Q: The target is a putative microplusin from the tick Ixodes, and a small helical protein is being designed to bind it. Here are the two chains, each numbered from its first residue.
Target sequence: MKALLFTMTALLLCYSSVSLDYCELEYPDLHKWAVCVGLHSSVNLRTRILEVGKTLSCRNFLCTFGKFCLEGSPDMVLPVHFTAERIAELVTLWKECNLGN
Starting binder: SAQRELLRRVLREAREFARENREAFRELKEAGDDFEIARRIKEFIAENAGGLSESKQFDILEALYDYFKGNINEAALDDALEYILEN

The two are predicted to dock like this:
């Protein structure tokens, strides 16, 4: 009983990782997520998103993330532009932002 | 250039689309039907902007969506379209 419950709990924790696949969002949900990232990101992450956005002729985060989707999937594109620490924050924001709100 | 002239034409068509469909989109906005708003704009882009880069198509989608959602007014839409032309 204890070993089975522990194993099931450990598997759930191991599989709780969320793929950061904002490119699968419909446009209104991508818009909401980008706003949420703008509201809750650290200065370090926000500054880097703005830097990259300038090279894409973007004036906001929605434009930046939308154009990342034109470059490729997030797992291929995000490491080009962001450190592992910044990507970890984006993963956290993906989990924490309510796509319905 | 030919690509820039195409962009000018599509941006003019986008202004006309915004004007001609203002009331229909107001109804969608009041109904909260964000997905239908986005779908109709994508339909416009597919019909009129296919010769532009995907980047320009996305910029036009964003500008029109923000306009129809009431996030920007007509003057700000014109500014956004001019920015797309120049950048």
């Amino acid at each position: 009983m204890k070993a089975l419950l522990f194993t099931m709990t450990a598997l759930l924790l191991c599989y709780s990782s969320v793929s950061l696949d904002y490119c699968e969002l419909e446009y209104p949900d991508l818009h909401k997520w980008a706003v949420c990232v703008g509201l809750h990101s650290s200065v370090n992450l926000r500054t880097r998103i703005l830097e990259v956005g300038k090279t894409l002729s973007c004036r906001n985060f929605l434009c930046t993330f939308g154009k990342f989707c034109l470059e490729g999937s997030p797992d291929m594109v995000l490491p080009v532009h962001f450190t592992a620490e910044r990507i970890a924050e984006l993963v956290t924001l993906w989990k924490e932002c309510n796509l319905g709100n | 250039s030919a690509q820039r002239e195409l962009l000018r034409r599509v941006l003019r068509e986008a202004r006309e689309f915004a004007r001609e469909n203002r009331e229909a989109f107001r109804e969608l906005k009041e109904a909260g039907d964000d997905f239908e708003i986005a779908r109709r704009i994508k339909e416009f882009i597919a019909e009129n902007a296919g010769g532009l880069s995907e980047s320009k198509q996305f910029d036009i989608l964003e500008a029109l969506y923000d306009y129809f959602k009431g996030n920007i007014n007509e003057a700000a839409l014109d500014d956004a379209l001019e920015y797309i032309l120049e950048n």
Where do they meet?

A: On the target, the site takes in Glu26, Tyr27, Pro28 and His31, then Ser57, Cys58 and Arg59 in a loop, then Leu62, Cys63, Gly66, Lys67 and Leu70 on a helix. The binder covers it with helices 2, 3 and 4. Everything said here about structure or binding is computed by a model; none of it has been measured.

Q: Start in helix 3, where the binder's Asp59 forms a salt bridge with the target's Lys67. Does changing Asp59 to Tyr sacrifice predicted binding strength?

A: Yes, the model expects a large sacrifice, so the starting design stays the best. It no longer places the binder with confidence, leaving no new contacts to read. A likely reason is that Tyr has no negative charge to offer Lys67.

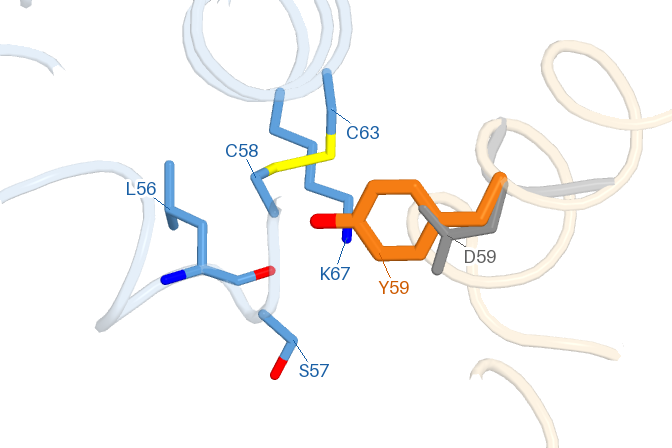
Asp59 to Tyr, laid onto the earlier design's pose, with the old side chain in gray, the new one in orange and target residues Leu56, Ser57, Cys58, Cys63 and Lys67 in blue. Dashes in these pictures mark polar contacts in a single prediction; the discussion ignores those that don't recur across predictions.

Q: Two positions along, the binder's Leu61 rests against the target's Tyr27. If we change Leu61 to Asn, do we lose predicted affinity?

A: Yes, predicted affinity falls sharply, and the change is dropped. Again the model finds no placement it trusts. Asn is polar, so it is probably a poor substitute for a greasy side chain against an aromatic ring.

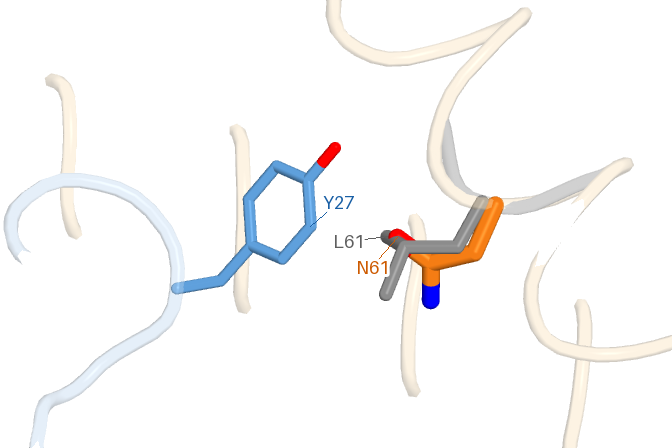
Leu61 to Asn, laid onto the earlier design's pose, beside the target's Tyr27.

Q: In helix 2, the small Ala38 sits against the target's Pro28. Describe the change in predicted affinity when Ala38 becomes Arg.

A: Predicted affinity falls a long way, and Ala38 stays. The binding pose becomes uncertain. Arg is long and charged, and it may simply be too big for a place that held a methyl group.

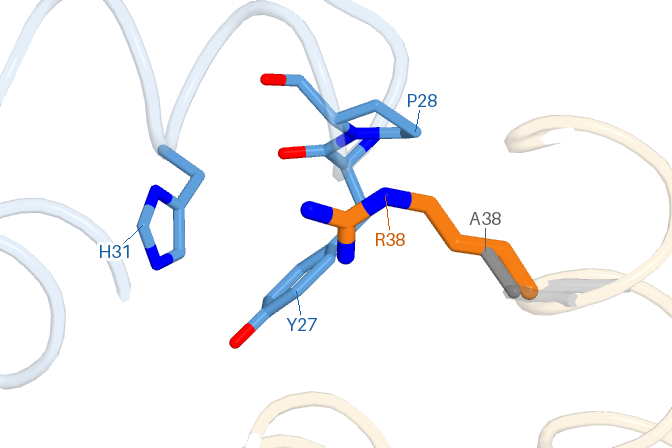
Ala38 to Arg, laid onto the earlier design's pose, near the target's Tyr27, Pro28 and His31.

Q: Also in helix 2, Phe35 packs against the target's Glu26 and Pro28. Does changing Phe35 to Asn give the target a stronger predicted partner than the best design so far?

A: Yes, a stronger one by prediction, so Asn35 is carried forward. The new side chain only grazes Glu26 and Pro28, while the side chain of the binder's Tyr83 gains a hydrogen bond to the backbone of the target's Ser57. Perhaps a polar group suits the surroundings of charged Glu26 better than a greasy ring does.

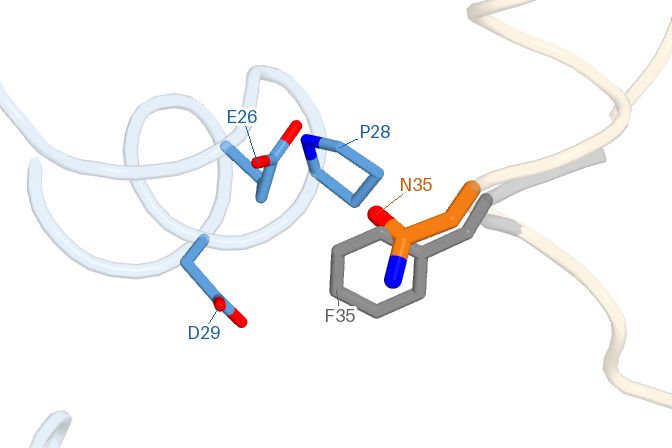
Phe35 to Asn, with the target's Glu26, Pro28 and Asp29.

Q: Back in helix 3, the binder's Ser55 hydrogen-bonds to the target's Lys67. Does changing Ser55 to Lys sacrifice predicted binding strength?

A: Yes, much of it is predicted to go, and Ser55 stays. Lys55 lies against Lys67 and Leu70 without the hydrogen bond, and Tyr83 loses its bond to Ser57. The missing hydrogen bond to Lys67 is a plausible cause.

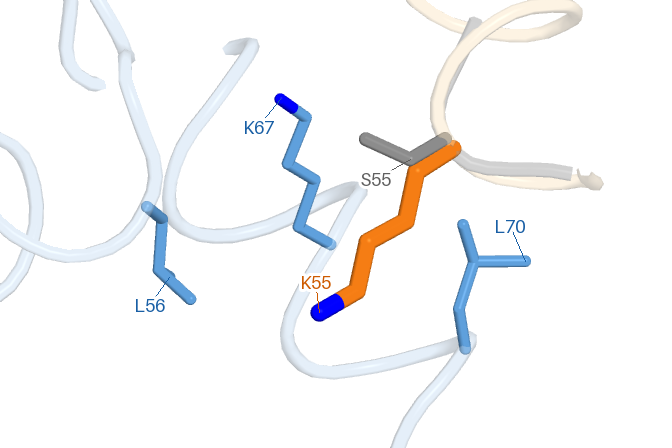
Ser55 to Lys, with the target's Leu56, Lys67 and Leu70.

Q: Asp59 still pairs with Lys67 in the best design so far. If we try a gentler change, Asp59 to Asn, do we lose predicted affinity?

A: Yes, predicted affinity falls, though less drastically than with Tyr, and Asp59 stays. Asn59 keeps a hydrogen bond to Lys67 but not the salt bridge. Elsewhere, the binder's Glu62 no longer packs on the target's Leu62, and Tyr83 loses its bond to Ser57. As with Tyr, the lost negative charge is the likely problem.

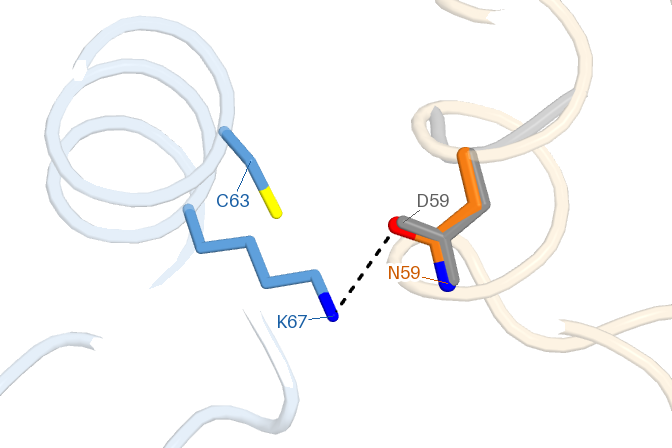
Asp59 to Asn, with the target's Cys63 and Lys67.

Q: Now two changes at once: Leu61 to Asn and Glu62 to Asp. Leu61 packs on the target's Tyr27, while Glu62 hydrogen-bonds to its Asn60 and packs on its Leu62. Describe the change in predicted affinity.

A: Predicted affinity falls heavily, and neither change is kept. Asn61 hardly meets Tyr27. Asp62 keeps the bond to Asn60 and gains a salt bridge with the target's Arg59, but loses the packing on Leu62; Tyr83's bond to Ser57 also goes. The weakened contact at Tyr27 may matter, since Asn61 also fared badly alone, but the share due to Asp62 is unknown.

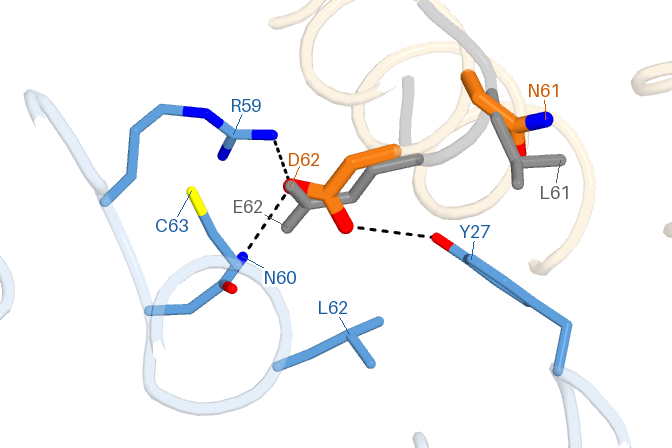
Leu61 to Asn and Glu62 to Asp, with the target's Tyr27, Arg59, Asn60, Leu62 and Cys63.

Q: Another pair: Leu61 to Met, with Asp66 to Asn. Leu61 packs on Tyr27, and Asp66 hydrogen-bonds to the target's His31. Does this design make a stronger predicted partner than the best design so far?

A: No, a much weaker one by prediction, so both original residues stay. The model has no reliable pose to show. Met is still greasy, so lost polarity matching at Asp66 could be involved, but the pair can't be separated.

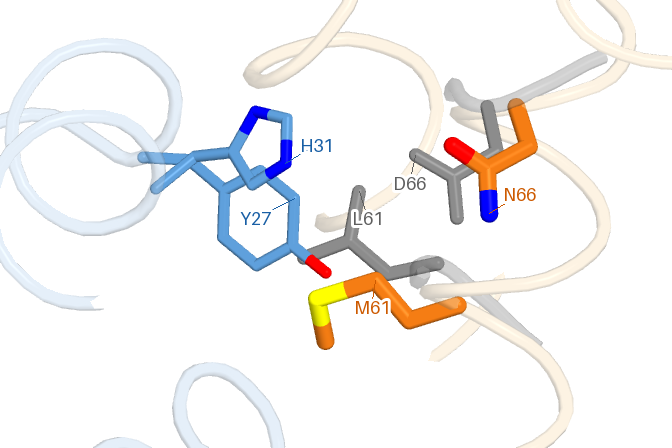
Leu61 to Met and Asp66 to Asn, with the target's Tyr27 and His31.

Q: Next, Glu54 to Ile in helix 3 and Tyr83 to Asp in helix 4. Glu54 packs on the target's Leu70; Tyr83 packs on Arg59 and bonds to the backbone of Ser57. Does the pair sacrifice predicted binding strength?

A: Yes, a great deal by the model's estimate, and both are dropped. The pose is no longer dependable. Asp83 gives up an aromatic ring beside Arg59, which may hurt, but this design can't say which change is responsible.

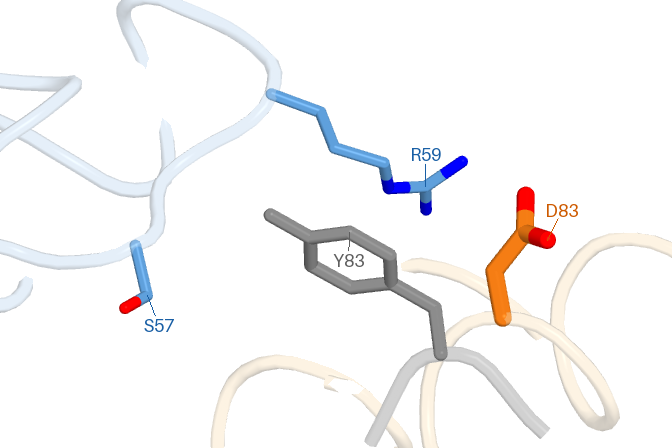
Tyr83 to Asp, with the target's Ser57 and Arg59.

Q: Take Tyr83 alone, then, with the same contacts to Arg59 and Ser57. If we change Tyr83 to Leu, do we lose predicted affinity?

A: Yes, the predicted loss is large, and Tyr83 stays. Leu83 still packs on Arg59 but can't make the hydrogen bond to Ser57, and Glu62 loses its packing on Leu62. Leu lacks both the ring and the hydroxyl of Tyr, which probably explains much of it.

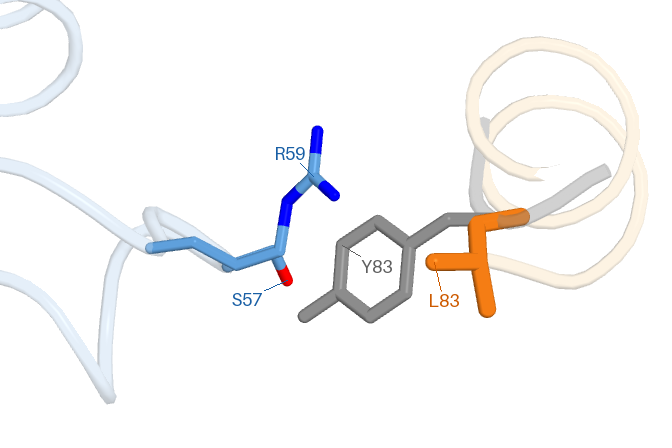
Tyr83 to Leu, with the target's Ser57 and Arg59.

Q: Now Lys42 to Trp in helix 2 with Phe58 to Trp in helix 3. Lys42 only brushes the target's Tyr27, while Phe58 packs on Tyr27, Leu62, Cys63 and Gly66. Describe the change in predicted affinity.

A: Predicted affinity drops steeply, and both changes are left out. No trustworthy pose remains. Trp is larger than Phe and may not fit where Phe58 sat, though Trp42 could also be at fault.

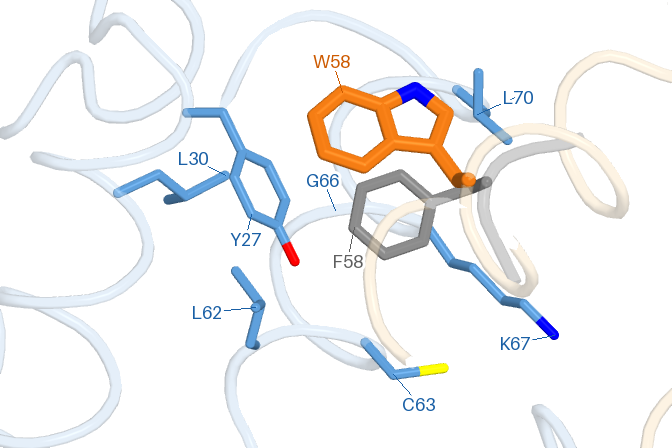
Phe58 to Trp, with the target's Tyr27, Leu30, Leu62, Cys63, Gly66, Lys67 and Leu70.

Q: What about two Phe residues in helix 3, Glu54 to Phe and Glu62 to Phe? Glu54 packs on Leu70; Glu62 bonds to Asn60 and packs on Leu62. Is this a stronger predicted partner than the best design so far?

A: No, the prediction is for a far weaker one, and both Glu residues stay. The model can't settle on a pose. Two bulky greasy groups replacing charged ones may be poorly accommodated, but neither was tested alone.

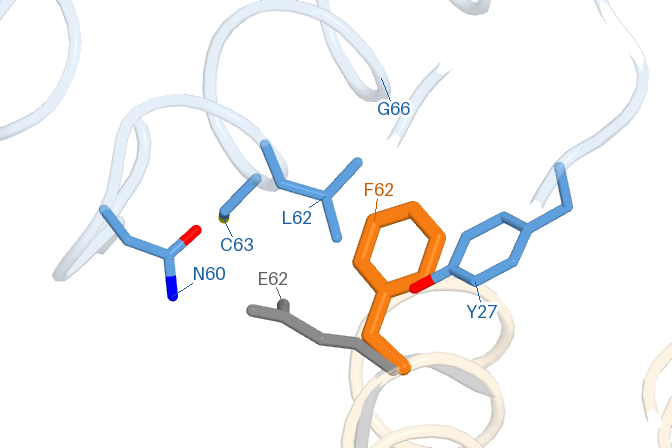
Glu62 to Phe, laid onto the earlier design's pose, with the target's Tyr27, Asn60, Leu62, Cys63 and Gly66.

Q: Ser55 again, with its hydrogen bond to Lys67. Does changing Ser55 to Gln, which is polar but uncharged, sacrifice predicted binding strength?

A: Yes, severely according to the model, so Ser55 stays. Gln55 packs on Lys67 and Leu70 but makes no hydrogen bond to Lys67, and Tyr83 loses its bond to Ser57. Lys55 showed the same pattern, so the loss of Ser's own bond remains a reasonable explanation, with or without added charge.

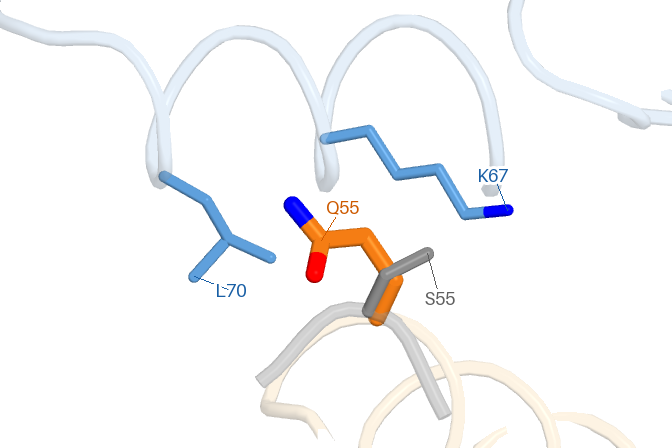
Ser55 to Gln, with the target's Lys67 and Leu70.

Q: Asn71 lies in a loop and barely reaches the target's His31. If we change Asn71 to Leu, do we lose predicted affinity?

A: Yes, by a wide margin in the prediction, and Asn71 stays. Confidence in the pose disappears. So slight a contact doesn't explain so large a drop.

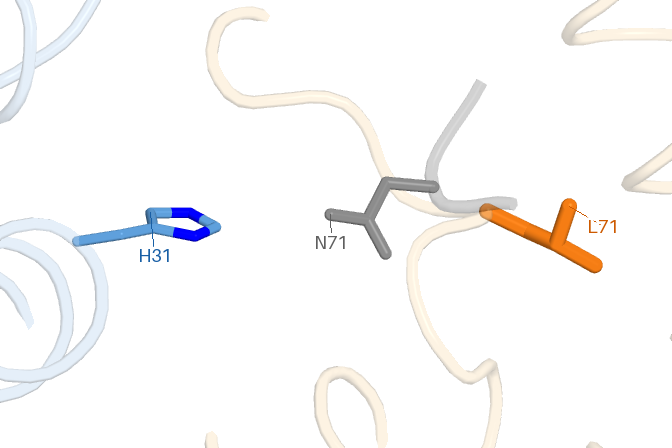
Asn71 to Leu, near the target's His31.

Q: Return to Glu62, which bonds to Asn60 and packs on Leu62. Describe the change in predicted affinity when Glu62 becomes Gly.

A: Predicted affinity rises, and Gly62 joins Asn35 in the best design so far. Yet Gly62 just skims Tyr27, and Tyr83's hydrogen bond to Ser57 is gone. The contacts don't account for the gain.

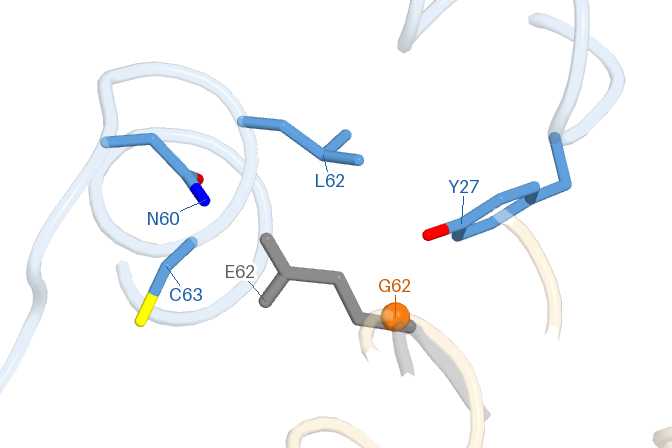
Glu62 to Gly, with the target's Tyr27, Asn60, Leu62 and Cys63.

Q: In helix 2, Asp34 packs on the target's Pro28. Does changing Asp34 to Leu give a stronger predicted partner than the best design so far?

A: No, a much weaker one is predicted, and Asp34 stays. Leu34 packs on Pro28 just as Asp34 did, so the contacts leave the result unexplained.

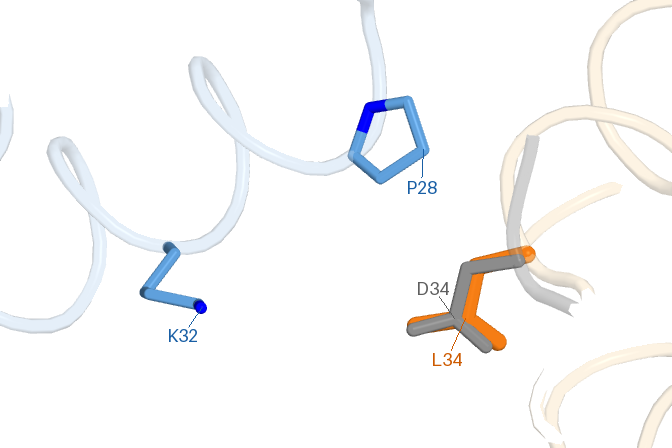
Asp34 to Leu, with the target's Pro28 and Lys32.

Q: Tyr83 now packs on both Ser57 and Arg59. Does changing Tyr83 to Lys sacrifice predicted binding strength?

A: Yes, the model predicts a large sacrifice, and Tyr83 stays. Lys83 puts a positive charge near the positive Arg59, and the binder's Asp79 loses its salt bridge with that same Arg. Repulsion between like charges is a likely contributor.

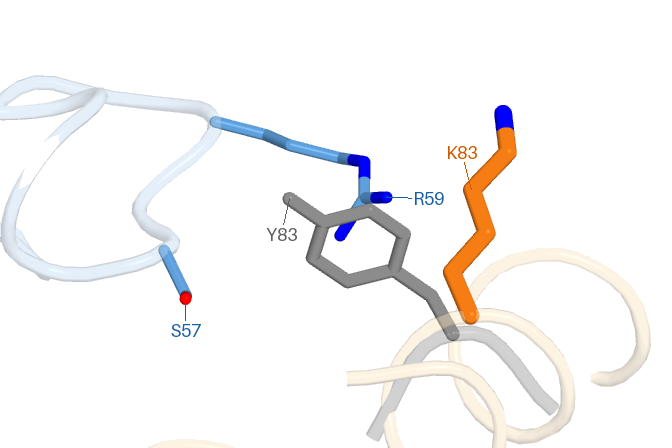
Tyr83 to Lys, with the target's Ser57 and Arg59.

Q: One more pair: Ala38 to Val and Glu54 to Lys. Ala38 packs on Tyr27 and Pro28, and Glu54 on Leu70. Do we lose predicted affinity?

A: No, we gain it by prediction, and both changes are carried forward. Val38 and Lys54 touch the same target residues as before, while the backbone of the binder's Asn87 gains a hydrogen bond to Ser57. Val may offer Tyr27 and Pro28 a little more greasy surface, but the two changes came together, so neither can be credited alone.

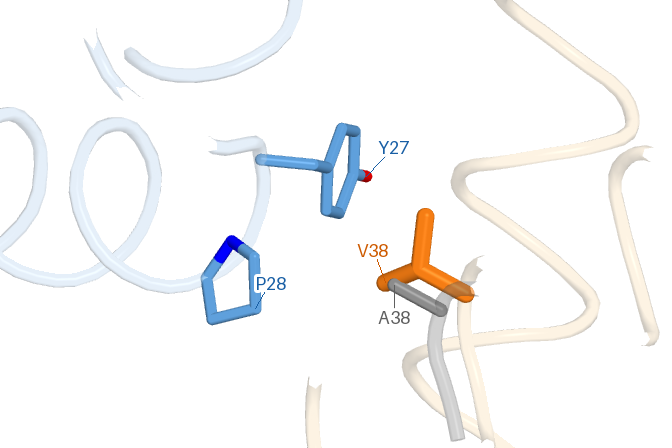
Ala38 to Val, with the target's Tyr27 and Pro28.

Q: Then Phe58 to Tyr with Tyr65 to Ser, both in helix 3. Phe58 packs on Tyr27, Leu62, Cys63 and Gly66, and Tyr65 on Tyr27 and His31. Describe the change in predicted affinity.

A: Predicted affinity collapses, and neither change is kept. The model offers no firm pose. Ser65 is too small to replace an aromatic ring, which may be part of the reason, but Tyr58 could contribute too.

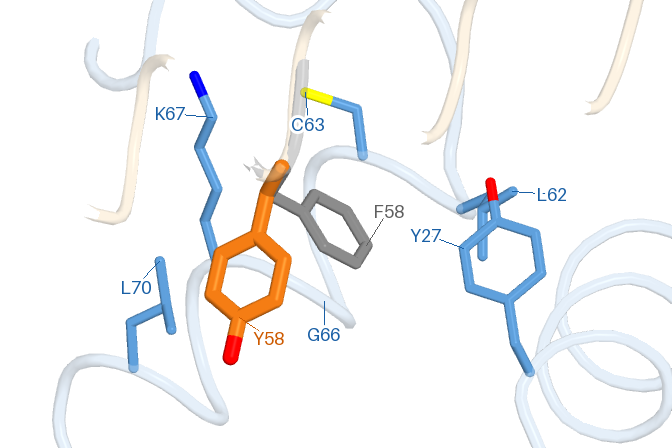
Phe58 to Tyr, laid onto the earlier design's pose, with the target's Tyr27, Leu62, Cys63, Gly66, Lys67 and Leu70.

Q: Which design finishes as the best?

A: The one carrying Phe35 to Asn, Glu62 to Gly, Ala38 to Val and Glu54 to Lys. It is predicted to bind far better than the start, with a confidently modelled interface.
Final binder: SAQRELLRRVLREAREFARENREAFRELKEAGDDNEIVRRIKEFIAENAGGLSKSKQFDILGALYDYFKGNINEAALDDALEYILEN

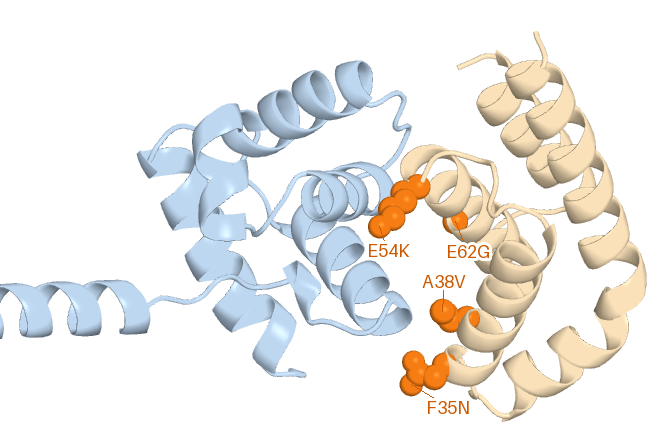
The whole final complex, with the target in pale blue, the binder in pale orange and the side chains that differ from the start as orange spheres.

Q: So what does this target want from a binder?

A: The predictions favor a greasy, aromatic center with well-matched polar contacts around it. Leu61 suits Tyr27, and Asn there does poorly even alone. Phe58 covers Tyr27, Leu62, Cys63 and Gly66, while Tyr65 reaches Tyr27 and His31; their replacements failed only in combinations, so those lessons are less certain.

Around Lys67, the predictions favor a negative charge at Asp59 and a small hydroxyl side chain at Ser55. Near Arg59, they favor the aromatic Tyr83 alongside the acidic Asp79, and disfavor a positive charge at 83. Tyr83's hydrogen bond to Ser57 seems dispensable, since the Gly62 design improved without it.

In helix 2, position 38 should stay small and greasy: Arg fails, while Val is accepted, at least alongside Lys54. Asn is favored over Phe at 35, and Asp over Leu at 34. Gly is favored over Glu at 62, for reasons the contacts don't show. Lys54 is tolerated with Val38, but its own effect is unknown. Asn71 is best left alone, despite its faint contact.

What to avoid, then, is losing the charge facing Lys67, placing a positive charge beside Arg59, or adding bulk at 38. Extra contact alone is no guide: two of the predicted gains came from side chains that touch the target less.